Researcher: The target is a CMP/dCMP-type deaminase domain-containing protein.

Target sequence: MAAVIEFSRQNIRQETGGPFAAGIFEKESGRLVMLGVNRVMPLNCSSAHAEVMAISLAQQKLENFDLGAPGMPEHELVVNWRPCIMCLGALMWSGARHLTIAGSGPELEEITGFDEGFVPDDWQAQLALRSISVTDNMLTEKAVEVFYEFAKSGSHVYNARQGS

Starting minibinder: MKPFLMESFDLDSGKHTKEEKAILEDFKDAFLEAAPLLKKNPKAYKAFMKKLDAFIDLLDKNPDKVTMSQLFAILNILLRYGLQ

Computed backbone of the complex, before any changes:
Amino acid sequence: MAAVIEFSRQNIRQETGGPFAAGIFEKESGRLVMLGVNRVMPLNCSSAHAEVMAISLAQQKLENFDLGAPGMPEHELVVNWRPCIMCLGALMWSGARHLTIAGSGPELEEITGFDEGFVPDDWQAQLALRSISVTDNMLTEKAVEVFYEFAKSGSHVYNARQGS
Amino acid sequence: MKPFLMESFDLDSGKHTKEEKAILEDFKDAFLEAAPLLKKNPKAYKAFMKKLDAFIDLLDKNPDKVTMSQLFAILNILLRYGLQ
């Protein structure tokens, strides 16, 4: 988690995207498979969220669309904050068995102004139905510090339908 | 390596901890194994391997000099050119 949070901070400082980072790890060993950071603006791609980048590159690196295929170790997705509705969908089809997040409260939207979309109240139960467990509240204050750094940086918030 | 309770990862604050150096070894391994993602783009592969080799050499000689900016530059090549 600490490294993921620092990559989210680096994305702000390099002016290369929003304050979001993710990683695919082997659960048992802690071995890193792939990292992703937000690339919506640099790639001109509204779906280029940190989670989507990490999952997509991990699956291509491993040459398998299913991170839970026979013979694979269990994989986890580590993200600095609870995924938006789009990325929860990406996680559900990824084959990962674990989600680890720094927080899931209103802090992201309140501090940054990013829209996470419609996330159902029972989102953890929906993941559990698909054998995806959740670890929440890992280094929450460290992740929230990055959201404040983003808000103070004057960086552009790339919510859809902005008219400008 | 299993740094589940690592409280910080800040390569820009000076001398690196043992835990930070162990994570840097994990990054080295992950980046080496990701090189095949760039097979279809020889220019991107060459640029990636140049940065990766510099990172590996620095990690061997003086790991306290490795920066977040170096790791980010290597990762950025994979993010830009790694998807097929």

All structures and effects here come from comparing computed predictions, and none is measured.

What does F31->M, in the binder's first helix, do?

Modeller: Predicted affinity increases. The phenylalanine has no consistent target partner, while the methionine just reaches target M34. A flexible chain may fit better than a rigid ring, though so light a contact explains little. This design becomes the baseline.

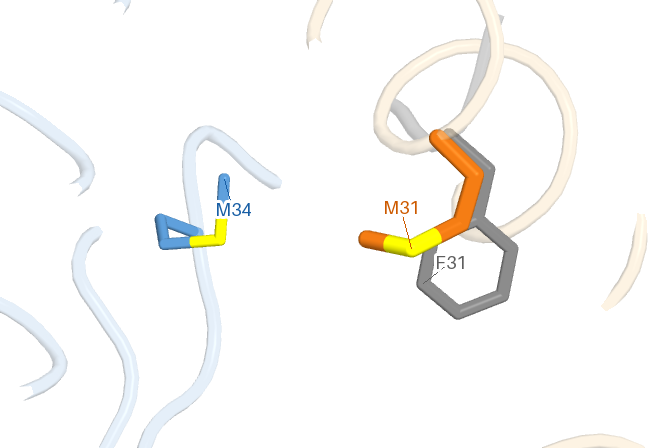
F31->M near target M34, with the old side chain gray, the new one orange and the target blue. In every panel, a dashed line is a polar contact in that particular model; the discussion ignores those that don't recur across predictions.

Researcher: How about L71->K, in the third helix?

Modeller: Predicted affinity decreases sharply. The leucine rests against target F7, and with lysine the binder cannot be placed reliably. Burying a charge against an aromatic ring is probably costly, so L71 stays.

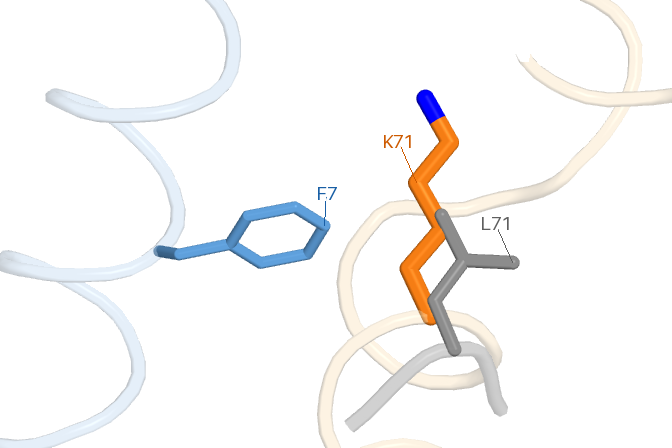
L71->K beside target F7.

Researcher: And L37->E/S69->N, in the first and third helices?

Modeller: There is a large decrease in predicted affinity, and the baseline stands. Binder L37 lies against target Q60 and K61, while binder S69 only grazes target Q10 and Q14. The variant has no dependable bound arrangement. Losing the leucine's packing is the likelier cause, but the pair cannot separate the effects.

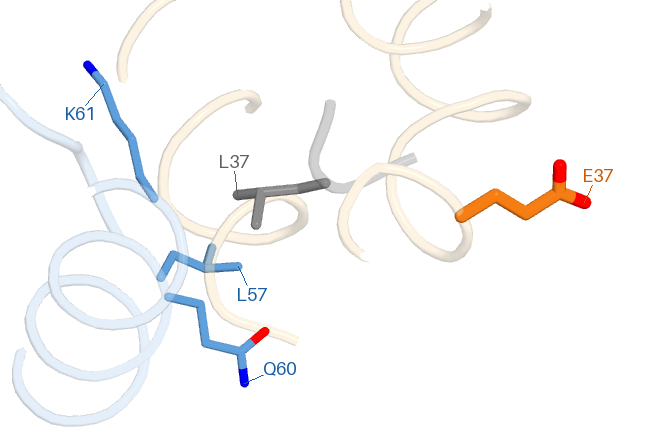
L37->E overlaid on the earlier pose, with target L57, Q60 and K61.

Researcher: What happens with F4->Y, in the N-terminal loop?

Modeller: Predicted affinity is essentially unchanged. The phenylalanine makes no lasting contact, and the tyrosine merely brushes target M1 and M138. The added hydroxyl seems to offer little, and the mutation is not kept.

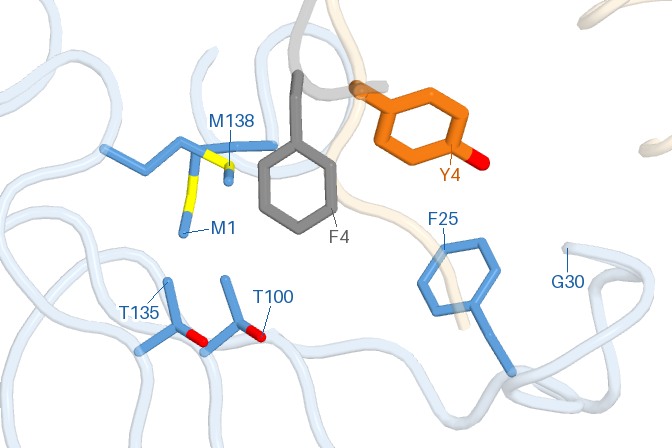
F4->Y among target residues including M1, F25, G30 and M138.

Researcher: What about I23->L/L37->S, both in the first helix?

Modeller: Predicted affinity decreases greatly, so neither is kept. In the baseline, binder I23 meets target A3 and binder L37 meets target Q60 and K61. With both replaced, the binder's placement becomes uncertain. Shrinking leucine to a polar serine is the more drastic change, although the altered branching at position 23 could also matter.

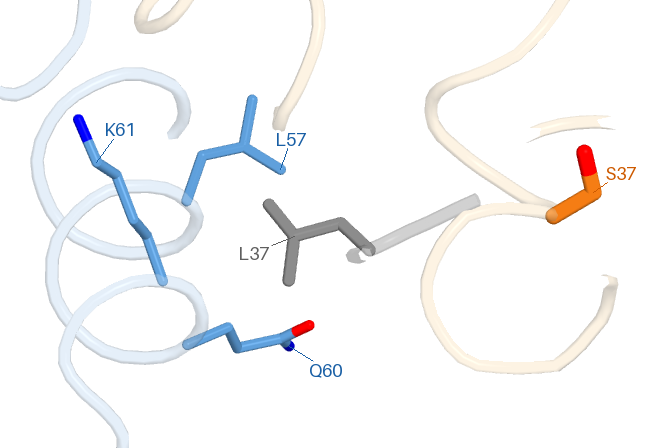
L37->S superimposed on the earlier pose, near target L57, Q60 and K61.

Researcher: How does F4->Y/L37->E fare?

Modeller: It brings a steep decrease in predicted affinity, and the baseline remains. No convincing complex emerges. Since F4->Y alone is neutral on this baseline, the evidence points to L37->E. Glutamate might seem a good partner for target K61, but the site apparently prefers a nonpolar group along the carbon stems of target Q60 and K61.

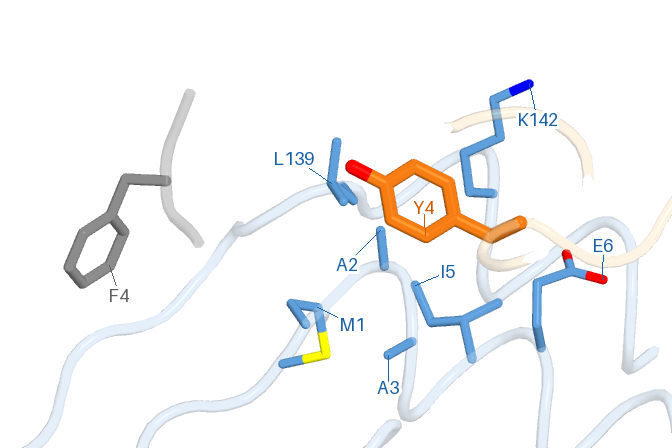
F4->Y laid onto the earlier pose, with target residues including M1, A2, E6 and L139.

Researcher: What comes of F9->Q/G82->N, in loops at opposite ends of the binder?

Modeller: Predicted affinity decreases heavily, and both are dropped. Binder F9 covers target A2, A3 and E6, and binder G82 sits at the edge of target L57 and Q60. The variant gives no trustworthy pose. Glutamine may give up the ring's packing, or asparagine may crowd a turn that suits glycine.

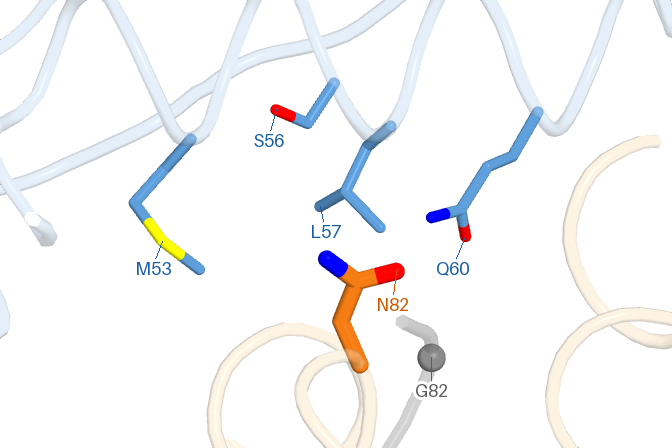
G82->N near target M53, S56, L57 and Q60.

Researcher: And F4->Y/L79->N, pairing the loop mutation with one in the third helix?

Modeller: This design increases predicted affinity. Binder L79 leans on target R39 and M53. Asparagine retains those contacts, adds packing with target G36 and V37, and hydrogen bonds to the backbone of target L35 and V37. Binder Y4 now lies against target E76 and V78. Elsewhere, binder M68 gains contact with target Q10, while binder I23 and F72 lose target A3 and F7, respectively.

An amide satisfying the target's backbone plausibly explains the gain, given that F4->Y alone is neutral, but the repositioned tyrosine may contribute. Both enter the baseline.

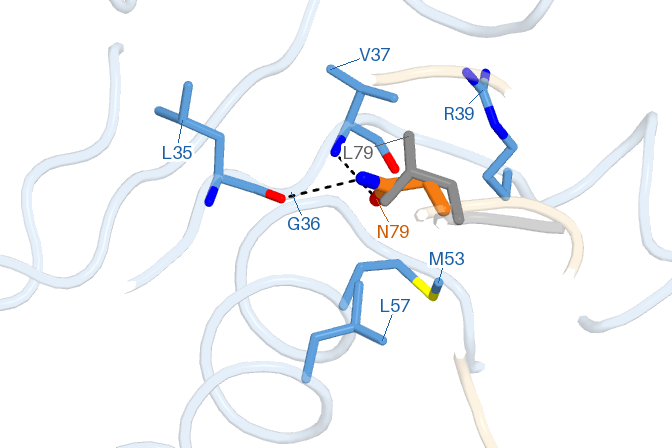
L79->N with target L35, G36, V37, R39, M53 and L57.

Researcher: What does L37->D do on its own?

Modeller: Predicted affinity decreases drastically. Where leucine fits against target Q60 and K61, aspartate leaves the binder without a well-defined position. This single mutation supports the idea that the site needs nonpolar packing, which a short acid cannot supply. L37 is retained.

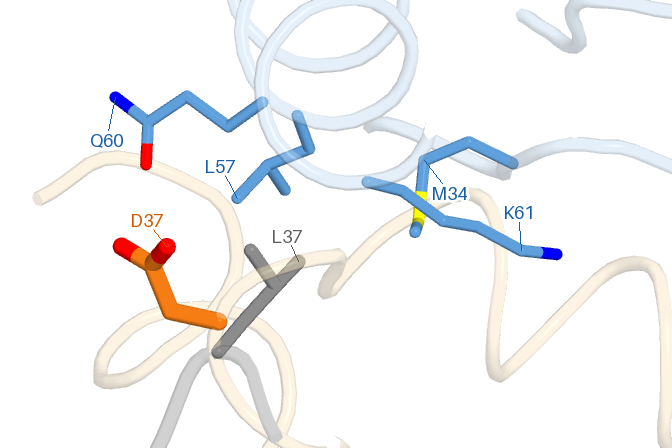
L37->D overlaid on the earlier pose, with target M34, L57, Q60 and K61.

Researcher: And A34->S, a turn away on the same helix?

Modeller: The decrease in predicted affinity is large, so alanine stays. It only skims target M34 and K61, yet the serine variant has no reliable docking arrangement. A hydroxyl may be poorly accommodated here, or serine may weaken the helix. The contacts alone do not explain the size of the loss.

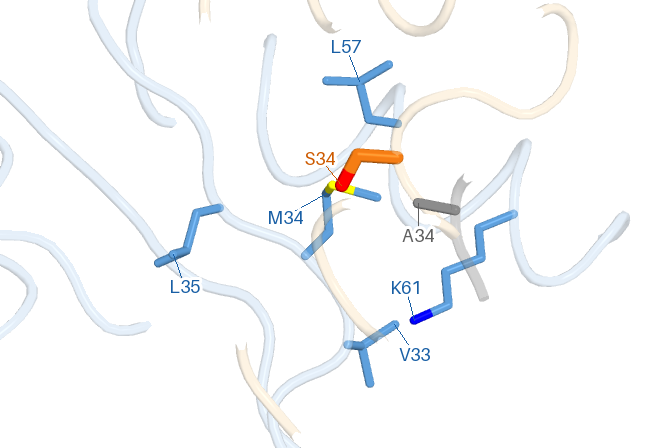
A34->S placed on the earlier pose, near target residues including M34, L57 and K61.

Researcher: Does V66->I, in the loop before the third helix, matter?

Modeller: Predicted affinity holds about level. Neither residue consistently touches the target, so the extra carbon presumably has nothing to engage. The baseline keeps valine.

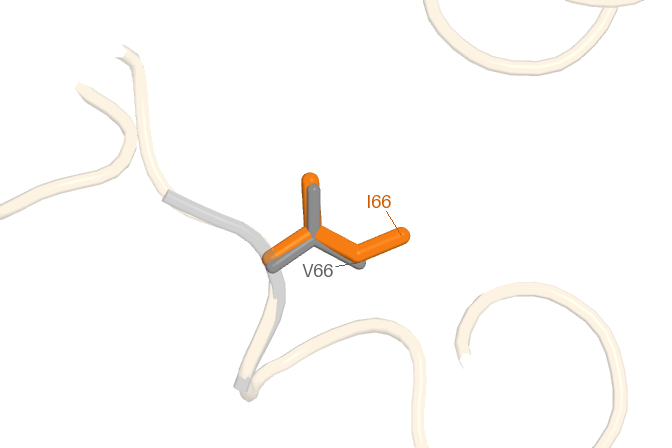
V66->I, with no target residue close enough to be drawn.

Researcher: What about L78->Y/L83->T, in the third helix and the tail after it?

Modeller: Together they decrease predicted affinity substantially. Tyrosine preserves binder L78's contact with target M34 and adds target L57, and binder M31 also settles against target M34. However, binder L83 spans target M53, S56 and L57, whereas threonine reaches only L57. That lost coverage may outweigh the additions, or the bulky tyrosine may itself fit poorly. Neither is carried forward.

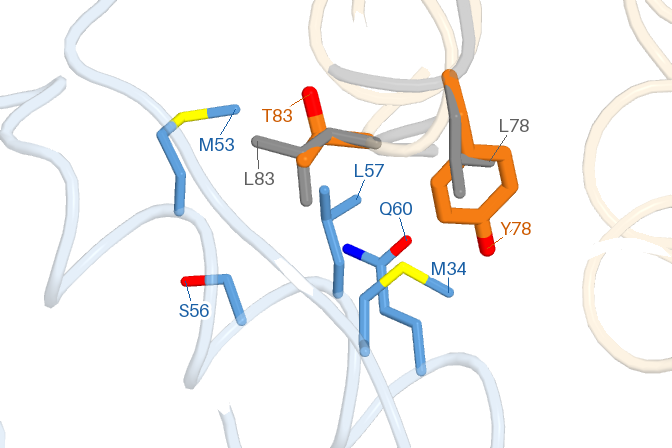
L78->Y/L83->T with target M34, M53, S56, L57 and Q60.

Researcher: How does I23->F, in the first helix, turn out?

Modeller: Predicted affinity increases, making this the baseline. The isoleucine has no steady partner by now, but phenylalanine reaches target A3, F7 and L32. The larger ring appears to fill out a hydrophobic patch. Binder F27 also picks up target L32, and binder Q84 packs against target Q60.

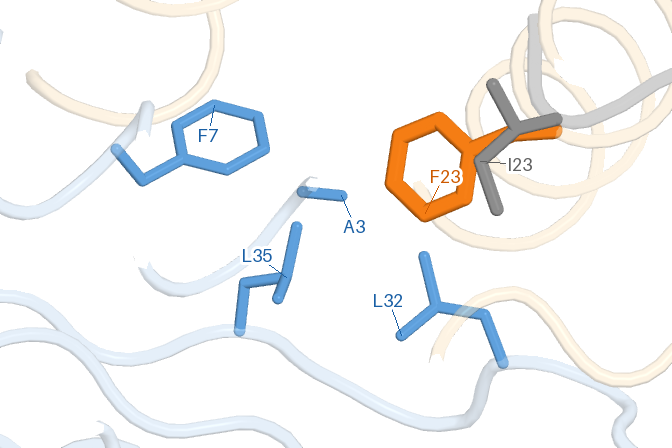
I23->F beside target A3, F7, L32 and L35.

Researcher: And A30->M/N79->Q, in the first and third helices?

Modeller: There is no appreciable change in predicted affinity. Binder A30 touches target L32 and makes a backbone hydrogen bond to target K61. Methionine loses that bond but extends across target L32 through L35. Glutamine at 79 preserves the hydrogen bonds to the target backbone, trading contact with target G36 for R39.

Binder F72 regains target F7, binder F27 loses target L32, and binder L75 shifts from target L35 to V37. Gains and losses may cancel, and the baseline stays.

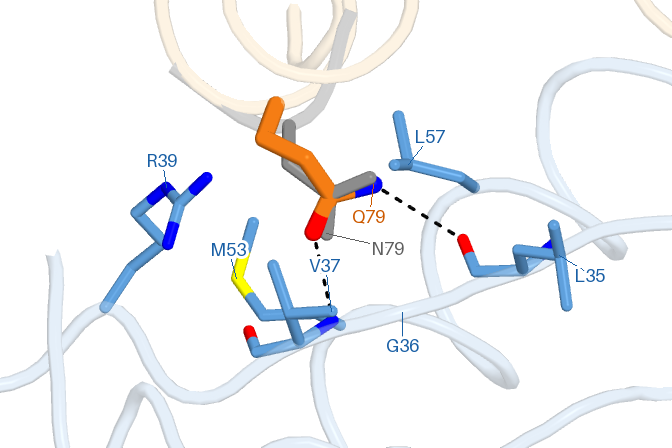
N79->Q with target L35, G36, V37, R39, M53 and L57.

Researcher: What is the effect of E19->D/R80->M, in those same helices?

Modeller: An increase in predicted affinity results, and both are kept. Neither acid at binder position 19 has a stable target contact. Binder R80 hardly reaches target P42 and L43, while methionine nestles against both and against target R39. Better nonpolar packing and less positive charge near that arginine are plausible reasons, though R80->M is not isolated.

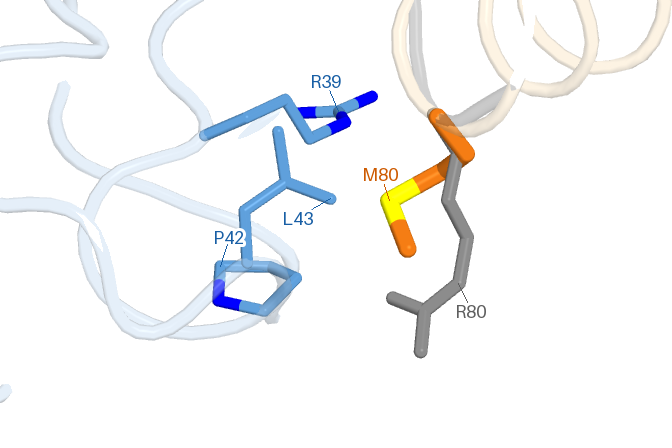
R80->M near target R39, P42 and L43.

Researcher: What about A34->W, back in the first helix?

Modeller: Predicted affinity decreases. Compared with alanine's light touch, tryptophan presses on target M34, L57 and K61 and hydrogen bonds to the backbone of L57. Binder M31 gains target M34, but binder L37 loses target Q60. The large ring may disturb its neighbour's fit despite the added contacts. A34 remains.

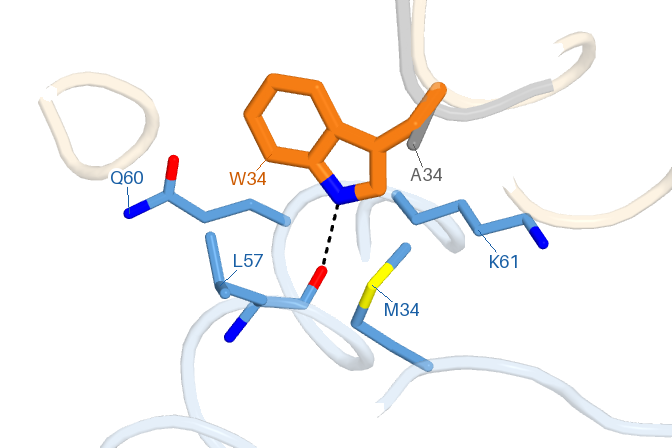
A34->W among target M34, L57, Q60 and K61.

Researcher: And E7->S/S69->N, in the N-terminal loop and third helix?

Modeller: Predicted affinity stays much the same, so neither is adopted. Either residue at binder position 7 only grazes target A2, L139 and K142. At 69, asparagine replaces faint contacts with a hydrogen bond to target Q14, which may gain little over bonding to water. This tolerance also points toward L37->E as the problem in L37->E/S69->N.

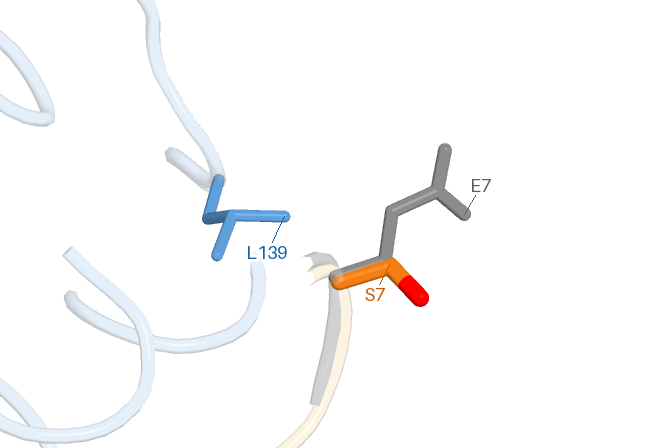
E7->S near target L139.

Researcher: Which design ranks best overall?

Modeller: The one carrying F4->Y/E19->D/I23->F/F31->M/L79->N/R80->M. Its predicted affinity increases greatly over the start, and its interface is modelled with confidence.

Final sequence: MKPYLMESFDLDSGKHTKDEKAFLEDFKDAMLEAAPLLKKNPKAYKAFMKKLDAFIDLLDKNPDKVTMSQLFAILNILNMYGLQ

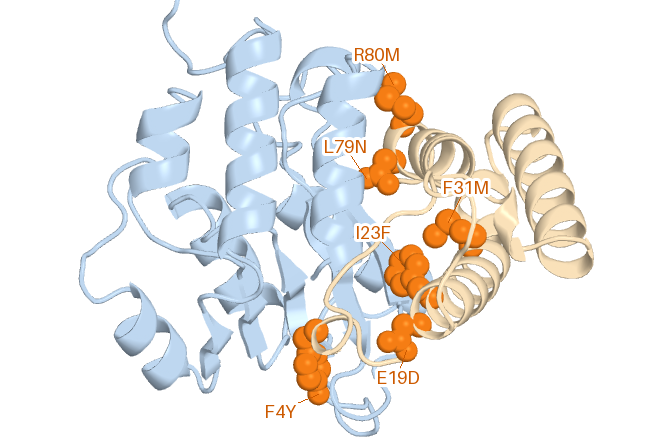
The final complex, with the target pale blue, the binder pale orange and side chains that differ from the start as orange spheres.

Researcher: What does this target want from a binder?

Modeller: The predictions favor broad nonpolar packing around a few well-placed polar groups. Binder F9, F23, F27, M68, L71 and L75 cover the target patch around A3, F7, L32 and L35, with an aromatic ring preferred at 23 and leucine over lysine at 71. Binder L37 suits target Q60 and K61, with a small alanine nearby at binder position 34. Paired mutations suggest, less firmly, methionine at 80 against target P42 and L43, and leucine at 83 against target M53 and L57. At binder position 79, an amide that hydrogen bonds to the backbone of target L35 and V37 appears favored.

They disfavor acidic residues at binder position 37, probably serine there too, and both serine and tryptophan at 34. F9->Q/G82->N and L78->Y/L83->T are disfavored as pairs. Added contacts alone do not ensure higher predicted affinity, especially when existing packing is lost.